# Designing a minibinder for PqqD

The target is PqqD, the pyrroloquinoline quinone biosynthesis peptide chaperone from Pseudomonadota.

Target sequence: MKNTSVTLHSVPRLKPHMRLRLDKVRNVWSIQAPEKMFVLDAPSHAIASRCTGETTVERIVEELHSIFSGADRDTIAEDVISQLQDFVDKGVVEI

Starting binder sequence: MQVYFRYKGKMESLKKEEFKRMADAFAAANGISSDLSEEERMIQFAAALANPDEYGEEYAKELEEALAEQ

Structure prediction before any mutation:
Amino acid sequence: MKNTSVTLHSVPRLKPHMRLRLDKVRNVWSIQAPEKMFVLDAPSHAIASRCTGETTVERIVEELHSIFSGADRDTIAEDVISQLQDFVDKGVVEI
Amino acid sequence: MQVYFRYKGKMESLKKEEFKRMADAFAAANGISSDLSEEERMIQFAAALANPDEYGEEYAKELEEALAEQ
């Protein structure tokens, strides 16, 4: 499996057969895949929901920073890139 | 099939079979309906694991032993 490095200029997109699904009993989001299930916490969901193929990683960081006003931007950027890299490595997101 | 979940601030994974056994035990101990699907029981267990206030220490010990073995 080839790994592509996530950068601030990347434009991430959920692969077409990945489904974001809300469990209404617990209000928990997951990504449903043929051989994997990813149970998401709130930050991971915020990232995954923005993987539309129309938004750069830098803009995702800016949007999340505006939402999480108490958090340092560099920390948010590091977390976003790390989570997206994991999604790319696991075949969930393409860039 | 692997199940990926958040535990103590990290993304961890277990084989579905192992995660399911723990999720079924959690559901039984907490009176969670047997009408829920296998997937829904696993999601409820994963949600509890992401929130330290919602799971007991014995589940944490068993989970950590399983993670260490893979």

All structures and binding effects described here are computed predictions, not measurements.

## Mutant 1

Q: What do the binder changes E18→I, A28→E, A47→L and E62→Q together do to predicted binding?

A: They reduce it, so the starting design remains the running best. Only A47, in the binder's second helix, was near the interface, grazing target R26 and V28. The other three sites make no steady target contact. The mutant has no reliable modelled pose, so contacts cannot explain the loss.

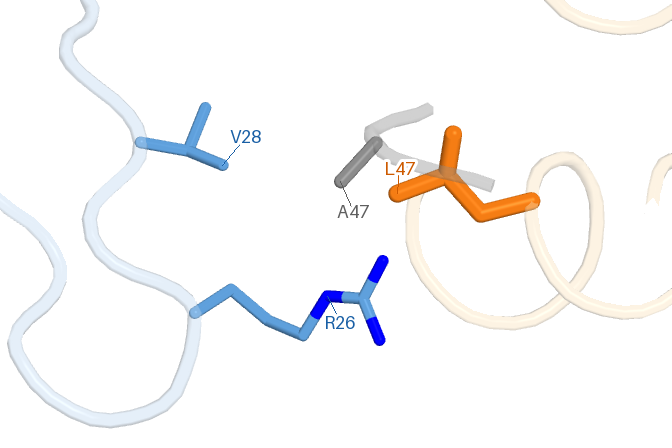
A47→L beside target R26 and V28, with the old side chain gray, the new one orange and target residues blue. Dashes in these pictures mark polar contacts in a single prediction; only those that persist from model to model count as bonds in the text.

## Mutant 2

Q: Is the mutant with E39→N and E40→L predicted to bind more tightly than the running best?

A: No, predicted binding is weaker, and the model cannot place the binder with confidence. In the second helix, E39 formed a salt bridge with target R21 and a hydrogen bond to target Q32, while E40 only brushed target D23. Asparagine is shorter and uncharged, so losing that salt bridge is a plausible cost, though the two changes are not separated.

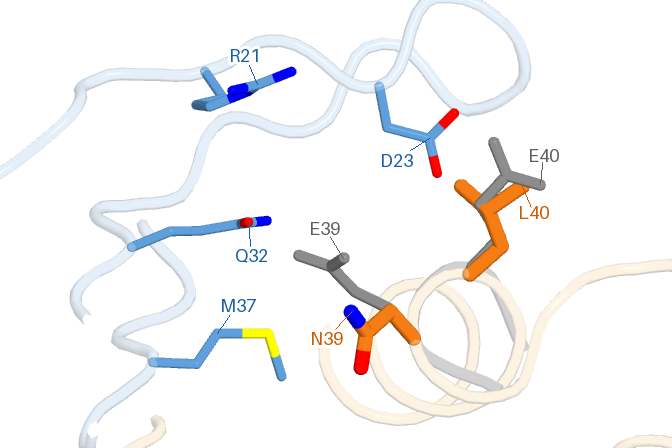
E39→N and E40→L with target R21, D23, Q32 and M37.

## Mutant 3

Q: Do Y4→W, M11→A, I43→R and E54→W reduce the binder's predicted affinity?

A: Yes, they reduce it, and no dependable pose emerges. Y4, on the first strand, lay against target K36, F38 and K90 while its backbone paired with target M37 and V39. I43, in the second helix, rested on target D23 and V28, and loop residue E54 formed a salt bridge with target R26. M11, on the second strand, made only glancing contact. Extra bulk at 4, a charge at 43 or the missing acid at 54 could each be responsible.

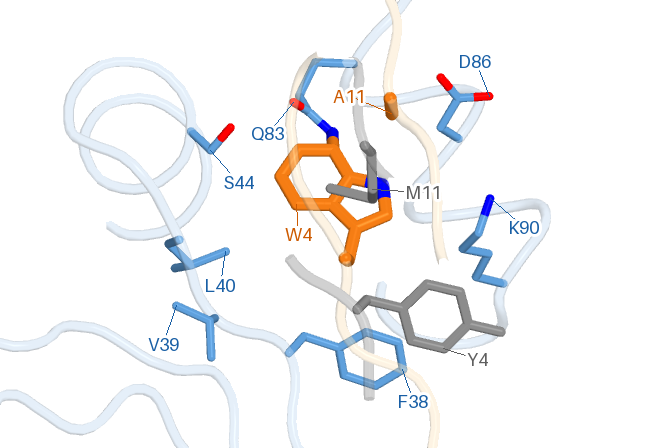
Y4→W and M11→A near target F38, V39, D86 and K90.

## Mutant 4

Q: Suppose we keep only changes that improve predicted binding. Does A46→V qualify?

A: It qualifies: predicted binding goes up, and this becomes the running best. Both residues sit against target V39 from the second helix, but valine offers more nonpolar surface and probably fits more snugly. The pose also shifts. Binder M11 gains contact with target F87, and binder R6 trades its packing on target D41 for a salt bridge to target D79 and contact with Q83. Binder M1 leaves target E35 and K36. The benefit may come partly from this reseating.

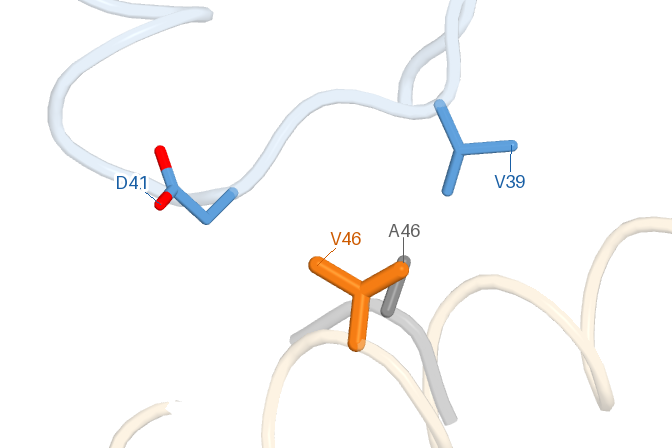
A46→V with target V39 and D41.

## Mutant 5

Q: How do M11→D and I43→M affect predicted binding?

A: They reduce it sharply, leaving no trustworthy pose. M11 lay on target F38, D86 and F87, and I43 on target V28, W29 and V39. Aspartate would put a negative charge beside two aromatic rings and another acid, which looks unfavorable. Methionine keeps position 43 nonpolar but changes its shape, and its share of the loss is unknown.

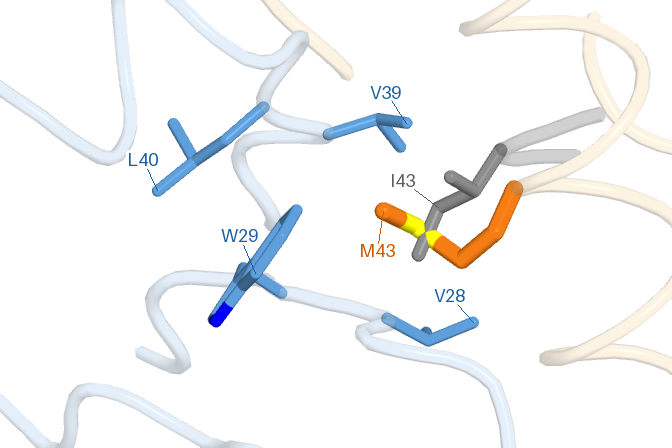
I43→M among target V28, W29, V39 and L40.

## Mutant 6

Q: With R6→K, G9→T, I43→K and V46→M, is the binder expected to hold on more tightly than the running best?

A: No, predicted binding is far weaker, and the placement is uncertain. R6, on the first strand, bridged to target D79 and touched Q83; lysine keeps the charge but offers fewer hydrogen bonds. Loop residue G9 just grazed target S82. Lysine at 43 brings charge to the nonpolar patch around target V28, and methionine may be too long where V46 met target V39. Any of these might contribute.

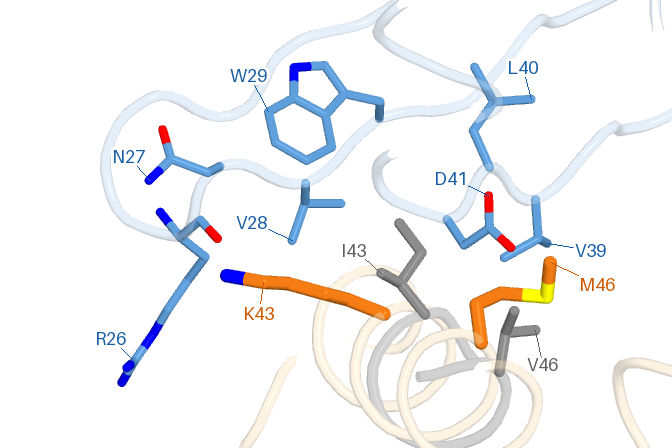
I43→K and V46→M near target V28, W29 and V39.

## Mutant 7

Q: Do M1→P, R6→Y, M11→P and V46→L lower the predicted affinity?

A: Yes, by a large margin, and the model settles on no convincing pose. All four sites touched the target: M1 at target M37, R6 at D79 and Q83, M11 at F38, D86 and F87, and V46 at V39. Tyrosine cannot form arginine's salt bridge, and proline, lacking a backbone NH, may disrupt the second strand. The individual costs remain unresolved.

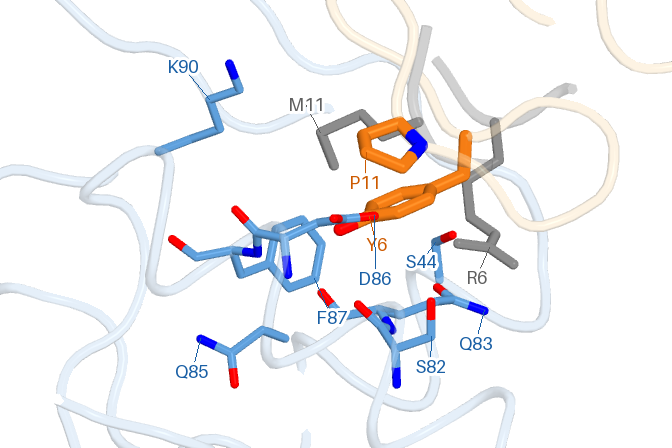
R6→Y and M11→P near target Q83, D86 and F87.

## Mutant 8

Q: If only predicted gains are worth keeping, do I43→P and A50→R make the cut?

A: They do: predicted binding rises, and both enter the running best. A50, in the second helix, had no steady target contact. Arginine reaches target D41 and D79 with salt bridges, hydrogen-bonds to target S44 and lies against target P43. The binder's new proline keeps contact with target V28, exchanging W29 and V39 for N27. Binder E38 gains a salt bridge to target R26, while binder E39 loses its bridge to target R21. Pairing arginine with two acids is an attractive explanation, but this mutant cannot divide the credit.

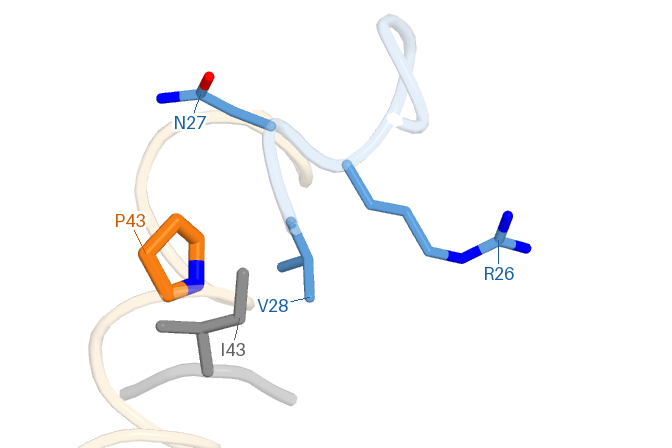
I43→P with target R26, N27 and V28.

## Mutant 9

Q: What is the predicted consequence of P52→I for binding?

A: Binding is predicted to fall steeply, with no reliable pose. P52 sits in a loop and has no steady target contact, so contacts do not explain this. Proline restricts the backbone, and it may help hold the neighboring second helix in position.

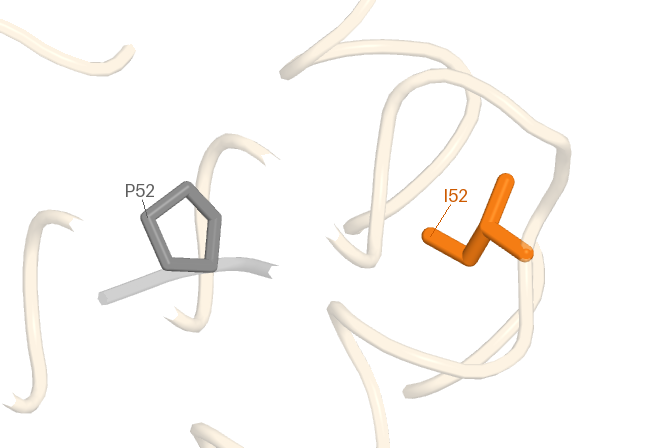
P52→I, with no target residue close enough to be drawn.

## Mutant 10

Q: Do M11→W, E38→V, P43→Y and R50→V give tighter predicted binding than the running best?

A: No, it is far weaker, and the pose shifts. Tryptophan keeps methionine's packing on target F38, D86 and F87 and adds V39, L40 and S44. However, valine at 38 loses the salt bridge to target R26, and valine at 50 loses those to target D41 and D79. Tyrosine at 43 meets target M37 instead of N27 and V28. A wider footprint at one site evidently does not rescue the combination, perhaps because so much charge pairing is gone.

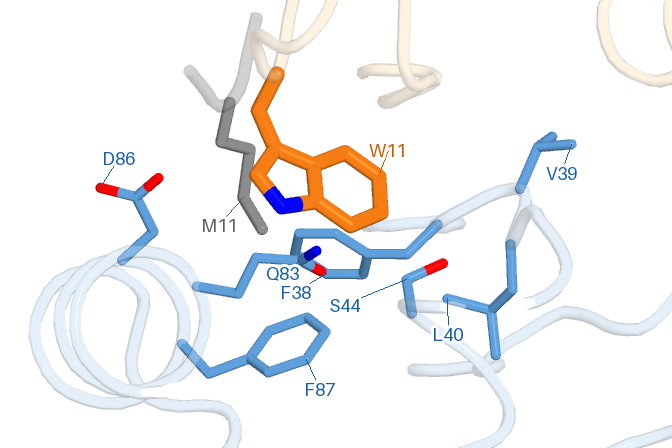
M11→W among target F38, V39, L40, D86 and F87.

## Mutant 11

Q: Do V3→E and M11→I weaken the predicted affinity?

A: Yes, greatly, and the binder has no dependable placement. V3, on the first strand, rested against target V39, a poor partner for a charged glutamate. Isoleucine keeps position 11 nonpolar, but it branches near the backbone and may not reach target F38 and F87 as methionine does. Either or both could matter.

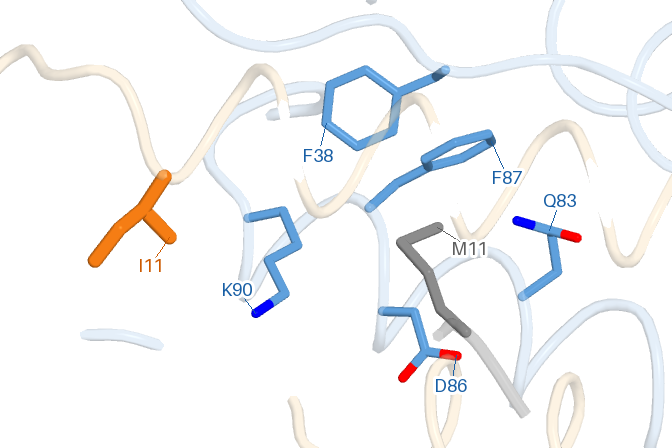
M11→I near target F38, D86 and F87.

## Mutant 12

Q: Only a predicted improvement earns a place. Do V3→L, K10→F, P43→H and R50→E earn one?

A: They do not: predicted binding drops heavily, and no credible pose is found. Glutamate at 50 would face target D41 and D79, replacing attraction with likely repulsion. That is the clearest suspect, but the mutant also alters V3 against target V39, binder P43 against target N27 and V28, and K10, which skimmed target D86.

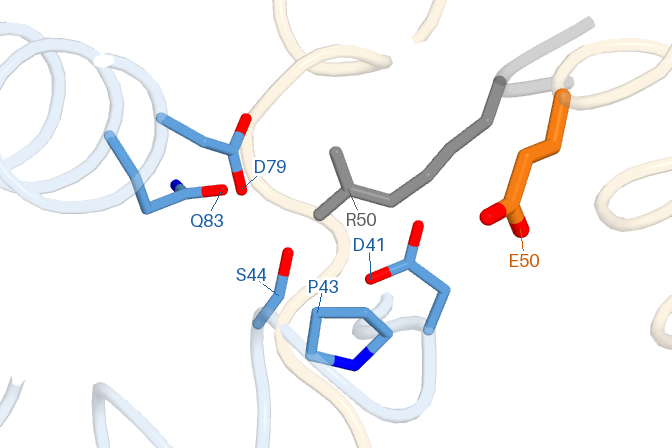
R50→E near target D41, S44 and D79.

## Mutant 13

Q: What does A47→L on its own do to predicted binding?

A: It reduces it. Alanine just brushed target D41, and leucine finds no steady partner. Binder V46 regains contact with target V39, but the hydrogen bonds from the binder's M11 backbone to target D86 and from binder R50 to target S44 disappear. In this pose, the added bulk seems to disturb other contacts while supplying none of its own.

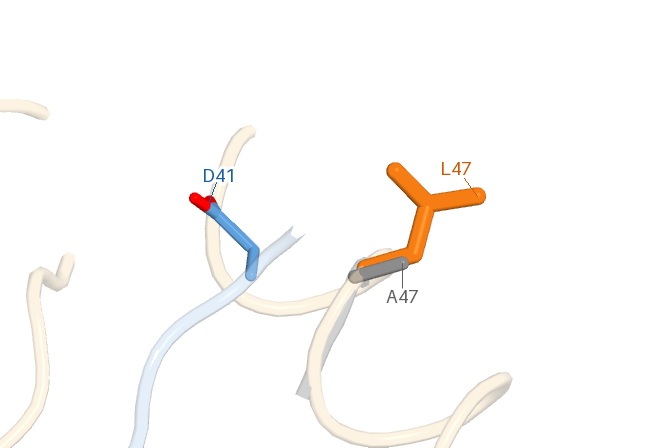
A47→L beside target D41.

## Mutant 14

Q: Is the mutant with E12→K, I32→V, P43→I and A47→L predicted to bind more tightly than the running best?

A: Yes, it is, and all four changes are carried forward. The pose shifts, and the restored isoleucine lies on target D23, R26, V28 and M37, where proline met only N27 and V28. L47, one helical turn away, now packs against target R26 and V28. Binder R6 gains a backbone hydrogen bond with target V39, although binder Q2 loses one with target M37. Positions 12 and 32 make no steady target contact before or after.

Leucine at 47 lowered predicted binding on its own, so its value seems to depend on context. I43 may help bring it to a surface it can cover, though isoleucine was also present in mutant 1, which fared worse.

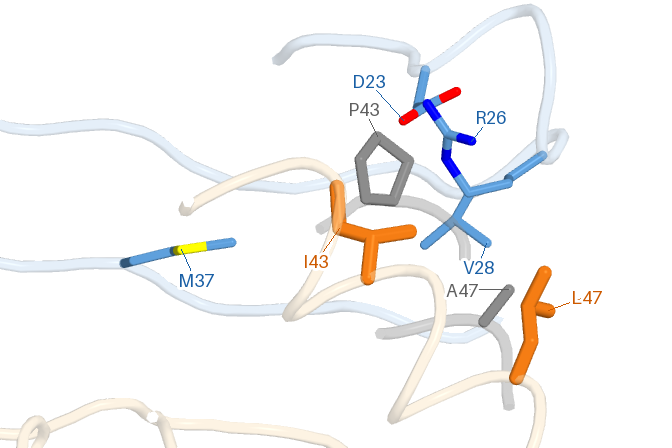
P43→I and A47→L with target D23, R26, V28 and M37.

## Mutant 15

Q: Do R6→K, G9→N, M11→R and V46→F reduce the predicted affinity?

A: Yes, severely, and the pose becomes unreliable. R6 formed a salt bridge with target D41, hydrogen-bonded to Q83 and lay along L40 and S44, a network lysine may not reproduce. Arginine at 11 puts a charge against target F38 and F87, and phenylalanine at 46 may crowd target V39. G9 only grazed target D41. No single cause is isolated.

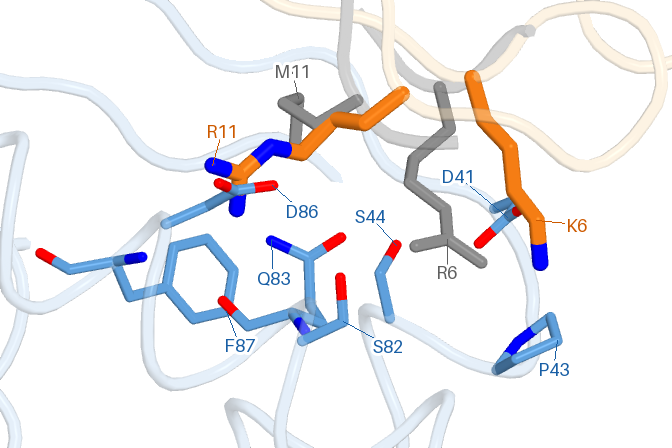
R6→K and M11→R near target D41, Q83 and F87.

## Mutant 16

Q: Again we keep only what raises predicted binding. Does R50→Q qualify?

A: It does not: predicted binding falls a long way. Arginine hydrogen-bonded to the backbone of target L40 and packed against D41, which the shorter, neutral glutamine scarcely reaches. Binder Q2 recovers backbone bonds with target E35 and M37, but binder R6 loses its backbone bond with target V39 and its packing on L40 and S44. This single change suggests that R50 helps hold the surrounding interface in place.

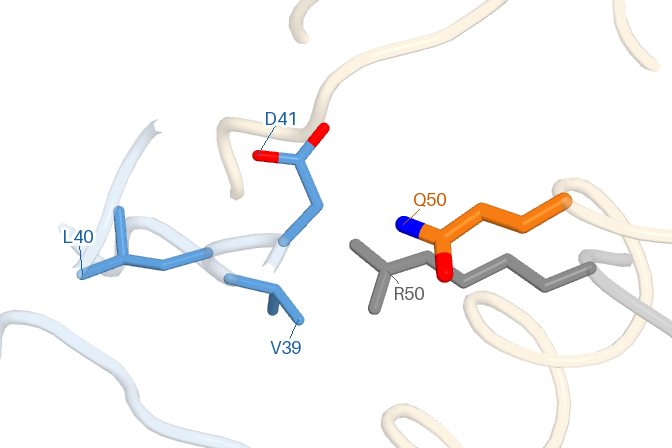
R50→Q with target V39, L40 and D41.

## What this target wants from a binder

The best design overall is mutant 14, which carries E12→K, I32→V, A46→V, A47→L and A50→R relative to the start. It is predicted to bind far better than the starting design, with a confidently modelled interface.

Final binder sequence: MQVYFRYKGKMKSLKKEEFKRMADAFAAANGVSSDLSEEERMIQFVLALRNPDEYGEEYAKELEEALAEQ

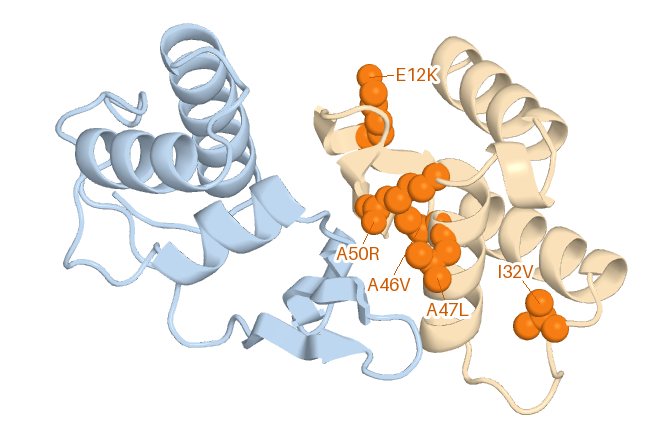
The whole final complex, with the target pale blue, the binder pale orange and side chains that differ from the start shown as orange spheres.

The predictions favor a binder strand that pairs with the target's backbone at M37 and V39, here through Y4 and R6. Beside it, binder Y4 and M11 cover target F38, and M11 also reaches F87. From the second helix, they favor modest nonpolar side chains: V46 on target V39, with I43 and L47 together on target V28 and R26.

Around this core, the predictions favor arginines at binder positions 6 and 50, near target D41, and glutamates at 39 and 40, paired with target R21 and R26. Single changes support V46, R50 and the loop proline P52; the other preferences rest on contacts and combined changes.

The predictions argue against shortening and neutralizing R50, replacing P52 with isoleucine, or enlarging position 47 where it has nothing to pack against. Less directly, they also disfavor charge at binder positions 11 and 43, and side chains larger than valine at 46.